Tuning a nanobody against a Bacillus XRE family regulator

The target is an XRE family transcriptional regulator from Bacillus.

Target sequence: MMVLDTEKVKALRTQLGFSQSYVAENVGYRNKSIYCNLELGNRQPSITKLVKIAKLLNVNTEEILKESV

Starting nanobody, numbered sequentially along the chain: QVQLQESGGGLVQAGGSLRVSCAASGRVSSIDMMAWFRQAPGKEREFLAAMNQYRDPLYGDSVRGRFTISRDYAKNSVDLQLDGLRPEDTAVYYCAAFRKVRSRGSLYYEAYWGQGTQVTVSS

Co-folded model of the target and the binder:
């Protein structure tokens, strides 16, 4: 089962200088707190949102997924 | 391995325009994305615009519609046209280049930064 690699997403976002607010707005979340919960691991993105996050970070989706036990 | 030099900053009246330029030298073939950021005194650095490997422009929310990024791949430069300038656009404008690096199977970004160019907008 594949889940969002929250530490990797956070690392890539911060290395590019993007705020959580910018990512939330760009990928179409209603507010920043929804995206914040993704990075905390409290929420998983839809497939559509996952694709948009990966595109914004300029990586393939597999780079921001990991296996869940 | 990559050096960036910004130019084109200066003093301009509100409503005016400037064009800032960033020239890249060194190992320029390794650059995956070039971008512009700015930082005003006492504020966090803010993303403005980028050109990614797909050549699609990305824009920050505060500058969409006013700023235009373009890249000259032959000269390895990235320009940002600043239109409709306001006093709140006063800041040091920084060019950045990002290189993807894979180490032990994990991908991350290395960032290279220019020294910045001052843009001052008077009322």
């Amino acid at each position: 089962m594949m889940v969002l690699d929250t530490e990797k997403v956070k690392a890539l976002r911060t290395q590019l200088g993007f705020s959580q607010s910018y990512v939330a707005e760009n990928v179409g979340y209603r507010n920043k707190s929804i995206y914040c919960n993704l990075e905390l691991g409290n929420r998983q993105p839809s497939i559509t949102k996952l694709v948009k996050i990966a595109k914004l970070l300029n990586v393939n989706t597999e780079e921001i997924l990991k296996e869940s036990v | 391995q990559v050096q960036l030099q910004e130019s084109g900053g200066g003093l301009v009246q509100a409503g005016g325009s400037l064009r800032v330029s960033c020239a890249a030298s060194g190992r320029v073939s390794s650059i995956d994305m070039m971008a512009w950021f700015r930082q005003a005194p006492g504020k966090e650095r803010e993303f403005l615009a980028a050109m990614n490997q797909y050549r699609d422009p990305l824009y920050g929310d505060s500058v969409r519609g006013r700023f235009t990024i373009s890249r000259d791949y032959a000269k390895n430069s990235v320009d940002l046209q600043l239109d409709g300038l306001r006093p709140e656009d006063t800041a040091v404008y920084y060019c950045a280049a990002f290189r993807k690096v894979r180490s032990r199977g994990s991908l991350y970004y290395e960032a290279y930064w220019g020294q910045g160019t001052q843009v001052t907008v008077s009322s």

Every structure and binding effect described here is computed, not measured.

What happens when the binder takes N52L and L58I in CDR2, plus F98D in CDR3? The candidate ranks far worse than the start and has no reliable binding pose. The binder's N52 and L58 only graze the target, whereas F98 packs against target L16. Putting a charged aspartate beside that leucine is a plausible cause, though the mutations cannot be separated.

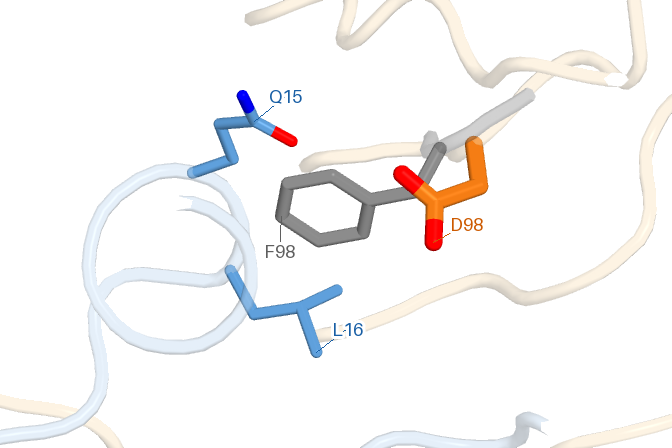
F98D is overlaid on the earlier pose near target Q15 and L16, with the old side chain gray, the new one orange and target residues blue. Each close-up shows one of several predicted models, with close polar atoms joined by dashes; the discussion ignores those that don't recur across predictions.

How does CDR3 respond to K100Y, R102N and Y109M? The predicted effect is strongly negative, and the pose becomes uncertain. In the starting binder, K100 hydrogen-bonds to the backbone of target N58, R102 forms a salt bridge with target E63, and Y109 lies against target L12, Q15 and L16. Losing any of these could matter.

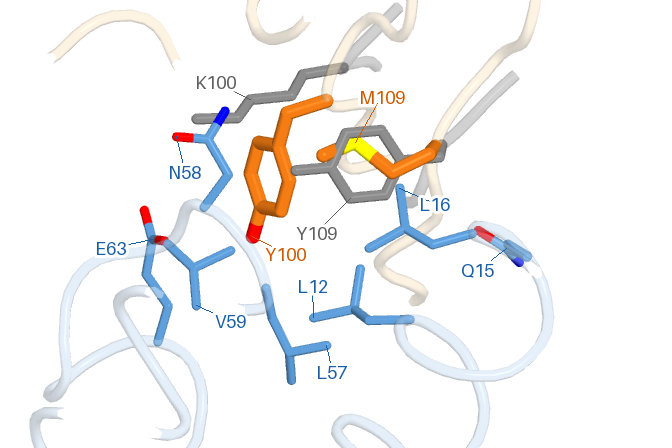
Y109M and K100Y are shown with target L12, Q15, L16 and N58.

What about S106E, L107I and Y109L in the same loop? This candidate scores far below the start, with no dependable placement. The binder's S106 and the backbone of its L107 originally hydrogen-bond to target K8, while Y109 bonds to the backbone of target L57. A leucine side chain cannot make that last bond, which may account for part of the loss.

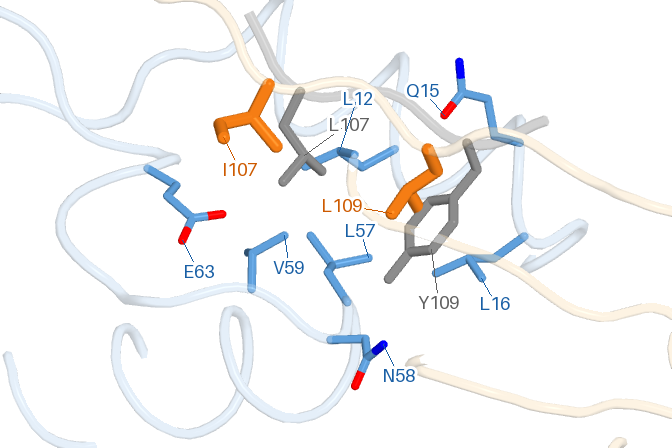
Y109L and L107I appear near target L12, L16, L57 and E63.

What does Y109M do alone? It is predicted to weaken binding greatly, so this mutation is enough to unsettle the complex. Methionine is hydrophobic, but it lacks tyrosine's flat ring and hydroxyl. The site probably needs a side chain that can both lie against target L12 and L16 and hydrogen-bond to the backbone of target L57.

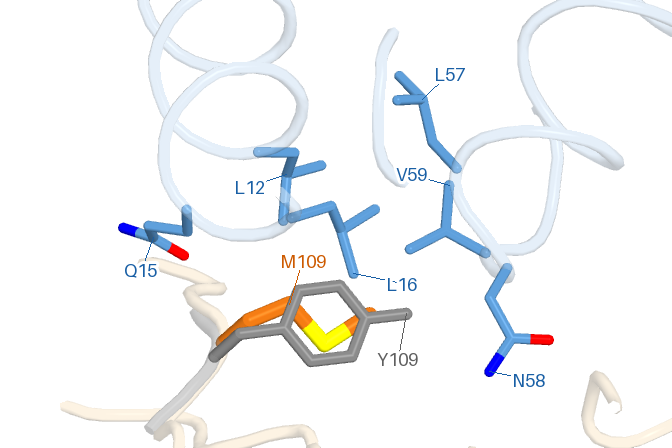
Y109M is shown among target L12, Q15, L16 and L57.

Does Y54F in CDR2 make a difference? It ranks about the same, and the start remains the best design so far. The tyrosine only brushes target N58 and the phenylalanine makes no lasting contact, suggesting that this hydroxyl contributes little.

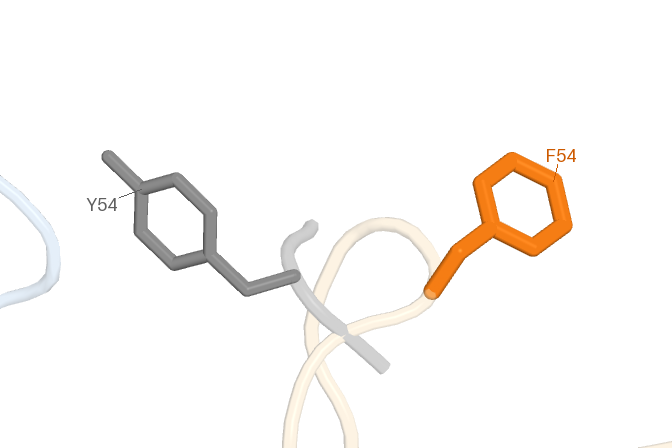
Y54F is shown with the old binder overlaid on the new pose and no target residue close enough to draw.

How do N52W and Y54G in CDR2 fare with Y109R in CDR3? The candidate is expected to be a much weaker binder, and its pose is unresolved. Both original CDR2 residues merely skim target N58. The likelier problem is trading the binder's Y109 ring for a charge beside the target's leucines, although the other mutations may contribute.

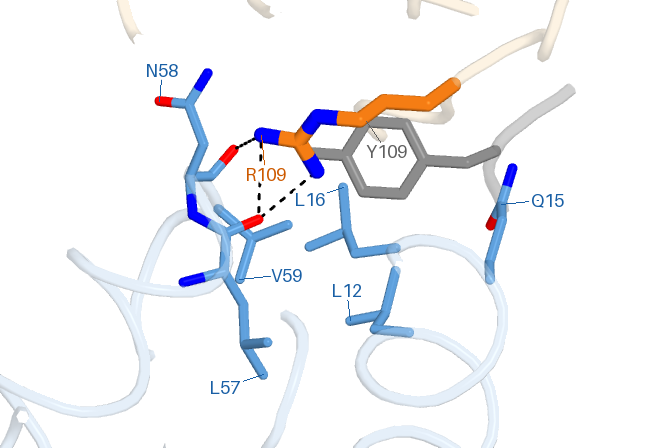
Y109R appears with target L12, Q15, L16 and L57.

What if CDR3 takes R102N, S106A and L107F? The result ranks far worse, with no trustworthy pose. Asparagine cannot keep the salt bridge to target E63, alanine has no hydroxyl for target K8, and phenylalanine adds bulk where leucine rests against E63. This stretch appears to matter even with the binder's Y109 intact.

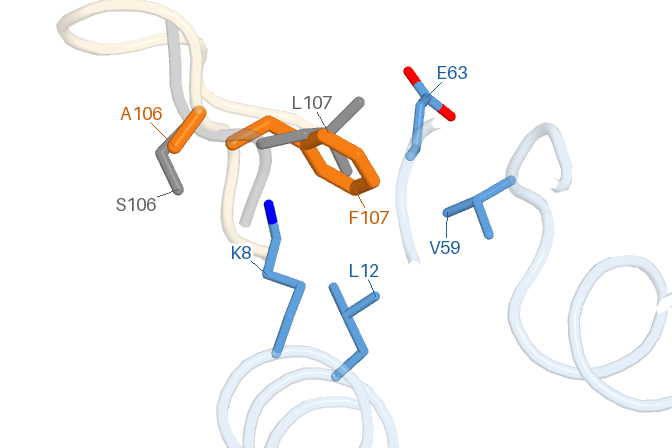
L107F and S106A are drawn with target K8, L12, V59 and E63.

Where does L58F in CDR2, combined with L107R and Y109K in CDR3, leave the design? It scores far below the start and cannot be placed reliably. Two binder residues that pack against the target become positively charged near target K8, so lost packing and repulsion are both reasonable suspects.

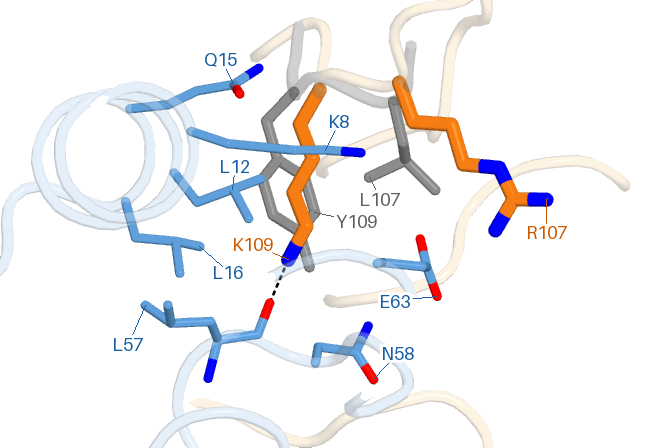
Y109K and L107R are shown near target K8, L12, L16 and E63.

What comes of Y59W in CDR2 with F98I and Y108I in CDR3? Binding is predicted to weaken sharply, and no clear pose emerges. The binder's Y59 and Y108 have only glancing contacts, which points tentatively to F98. Branched isoleucine may not cover target L16 as the ring does.

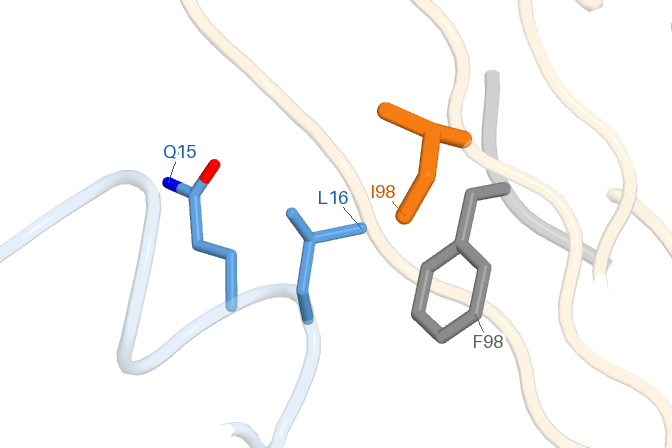
F98I is shown beside target Q15 and L16.

And Y59F in CDR2 with F98Q and L107F in CDR3? This candidate also ranks far worse, without a convincing pose. Polar glutamine may be a poor partner for target L16. Every replacement of the binder's F98 comes with other mutations, however, so the ring's importance remains an inference.

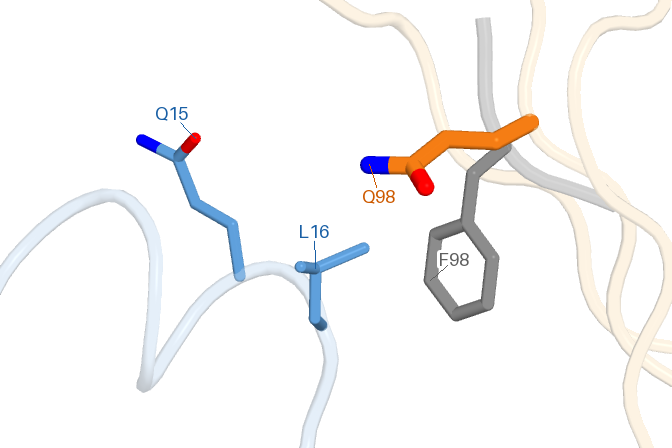
F98Q is overlaid on the earlier pose beside target Q15 and L16.

How does the binder take R55G and L58F in CDR2 with R99S in CDR3? It ranks better and becomes the best design so far, carrying all three forward. Where the binder's L58 only grazes target Y22 and L56, F58 packs against target K55 and L56, perhaps because the larger ring fills a gap. Binder positions 55 and 99 make no steady contact before or after, but could influence loop shape.

Elsewhere, the binder's D32 backbone gains a hydrogen bond to target N58, its D56 meets target K55, and its L107 meets target V59. Its K100 stops packing against target N58.

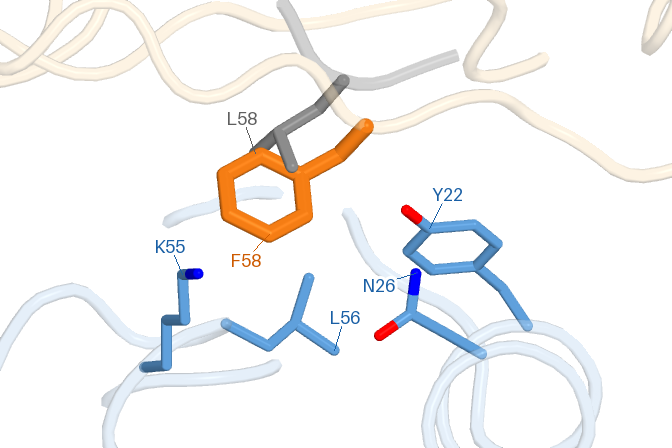
L58F is drawn with target Y22, N26, K55 and L56.

What follows from M33Y, F58T and K100H, one in each CDR? The predicted effect is strongly negative against the best design so far, leaving the pose in doubt. Threonine is probably too small to replace the ring against target K55 and L56. The binder's M33 and K100 both contact target N58, where tyrosine may crowd the surface and histidine may fall short of the backbone.

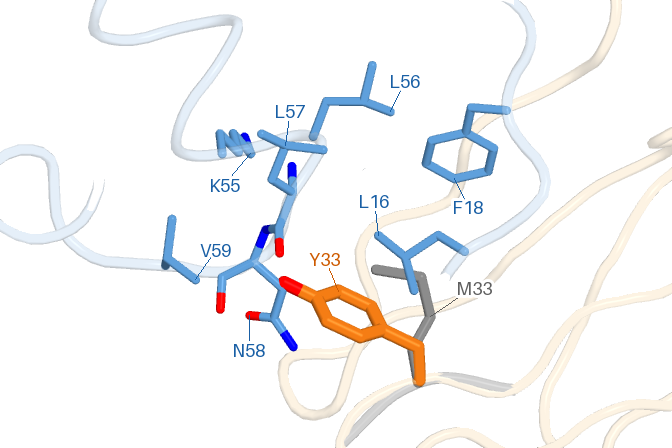
M33Y is overlaid on the earlier pose near target L16, F18, L56 and N58.

What does N52Y in CDR2 do by itself? It scores below the best design so far and is dropped. Unlike the lightly touching asparagine, tyrosine packs against target N58 and hydrogen-bonds to the backbone of target L56. Yet the binder's D32, M33 and Q53 all lose contacts with N58, so the ring seems to displace more than it supplies.

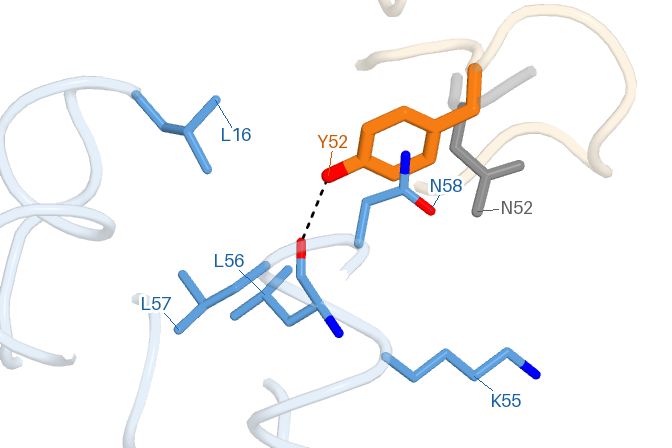
N52Y appears with target K55, L56, L57 and N58.

How about M33I alone, in CDR1? It is predicted to strengthen binding and joins the best design so far. Isoleucine keeps methionine's contact with target N58 and also reaches target L16, suggesting that a compact, less flexible hydrophobic side chain fits well. The binder's Y59 gains a backbone hydrogen bond to target Y22, while its D32 loses the one to target N58.

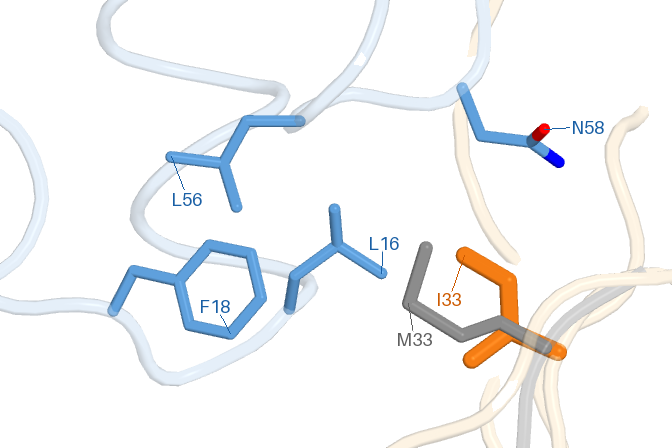
M33I is shown among target L16, F18, L56 and N58.

What happens when N52Y returns, now with P57T in CDR2 and V101R in CDR3? The candidate scores above the best design so far, and all three mutations are kept. The binder's Y52 again bonds to the backbone of target L56, and now packs against L56 as well as target N58. Its D56 loses contact with target K55.

Binder positions 57 and 101 have no steady target contact in either form. Removing the proline may let CDR2 accommodate the ring, or the binder's I33 may be a more suitable neighbor than methionine. The contacts do not settle why the outcome differs from N52Y alone.

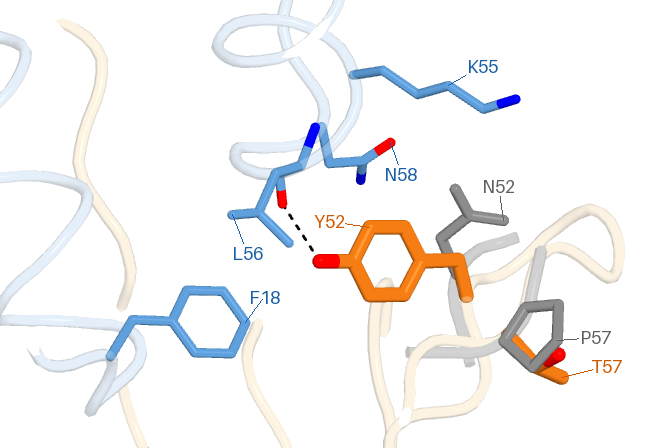
N52Y and P57T are drawn with target F18, K55, L56 and N58.

What is the effect of I33T in CDR1? The candidate is expected to be a weaker binder, so isoleucine stays. Threonine swaps packing against target N58 for a hydrogen bond to it. The binder's D32 and K100 also gain contacts with N58 and its Y109 with target Q15, while its D61 stops packing against target E25. The added contacts do not explain the decline, but partly burying a hydroxyl may cost more than its bond repays.

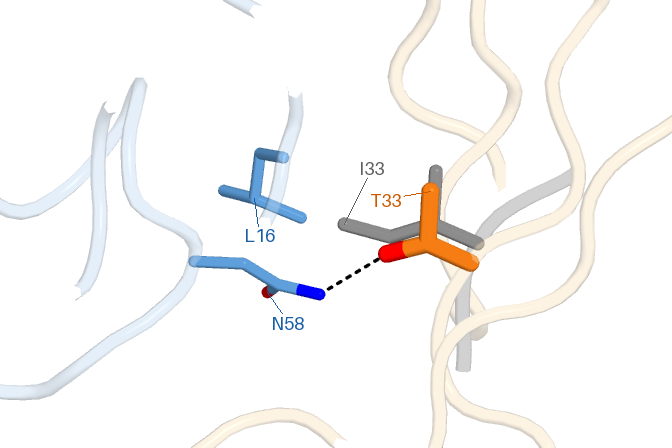
I33T is shown beside target L16 and N58.

The best design overall carries M33I, N52Y, R55G, P57T, L58F, R99S and V101R. It ranks far better than the start, and its interface is predicted with confidence.

Final sequence: QVQLQESGGGLVQAGGSLRVSCAASGRVSSIDIMAWFRQAPGKEREFLAAMYQYGDTFYGDSVRGRFTISRDYAKNSVDLQLDGLRPEDTAVYYCAAFSKRRSRGSLYYEAYWGQGTQVTVSS

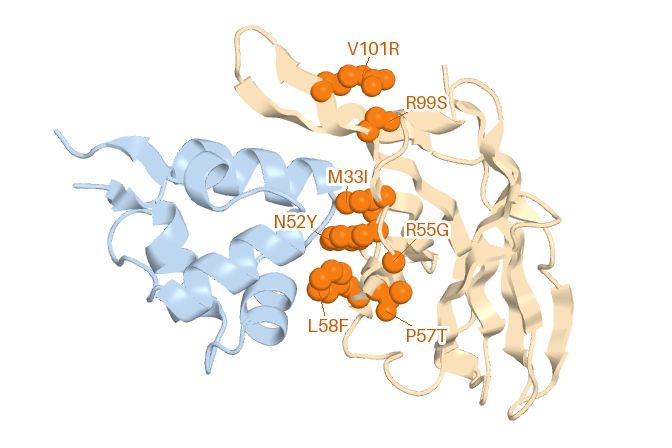
The final complex has the target in pale blue and the binder in pale orange, with side chains that differ from the start as orange spheres.

The predictions favor a binder that covers this target's exposed hydrophobic residues with aromatic rings. The clearest case is the binder's Y109, which rests on target L12 and L16 and hydrogen-bonds to target Q15 and L57. Its F98 also covers L16, and its F58 lies against target N26, K55 and L56. Framework residues F37 and F47, never varied, meet target G17, F18 and Y22.

Around target N58, the predictions prefer isoleucine at binder position 33 to methionine or threonine, and tyrosine at 52 only in the right company. The best design also keeps its polar links, from binder K100, R102 and S106 to target N58, E63 and K8 respectively. The changes to avoid, on these predictions, are replacing the binder's Y109 and, less certainly, removing its rings at 58 and 98 or disturbing its R102, S106 and L107. An extra hydrogen bond is not favored for its own sake, especially when it comes at the expense of existing packing.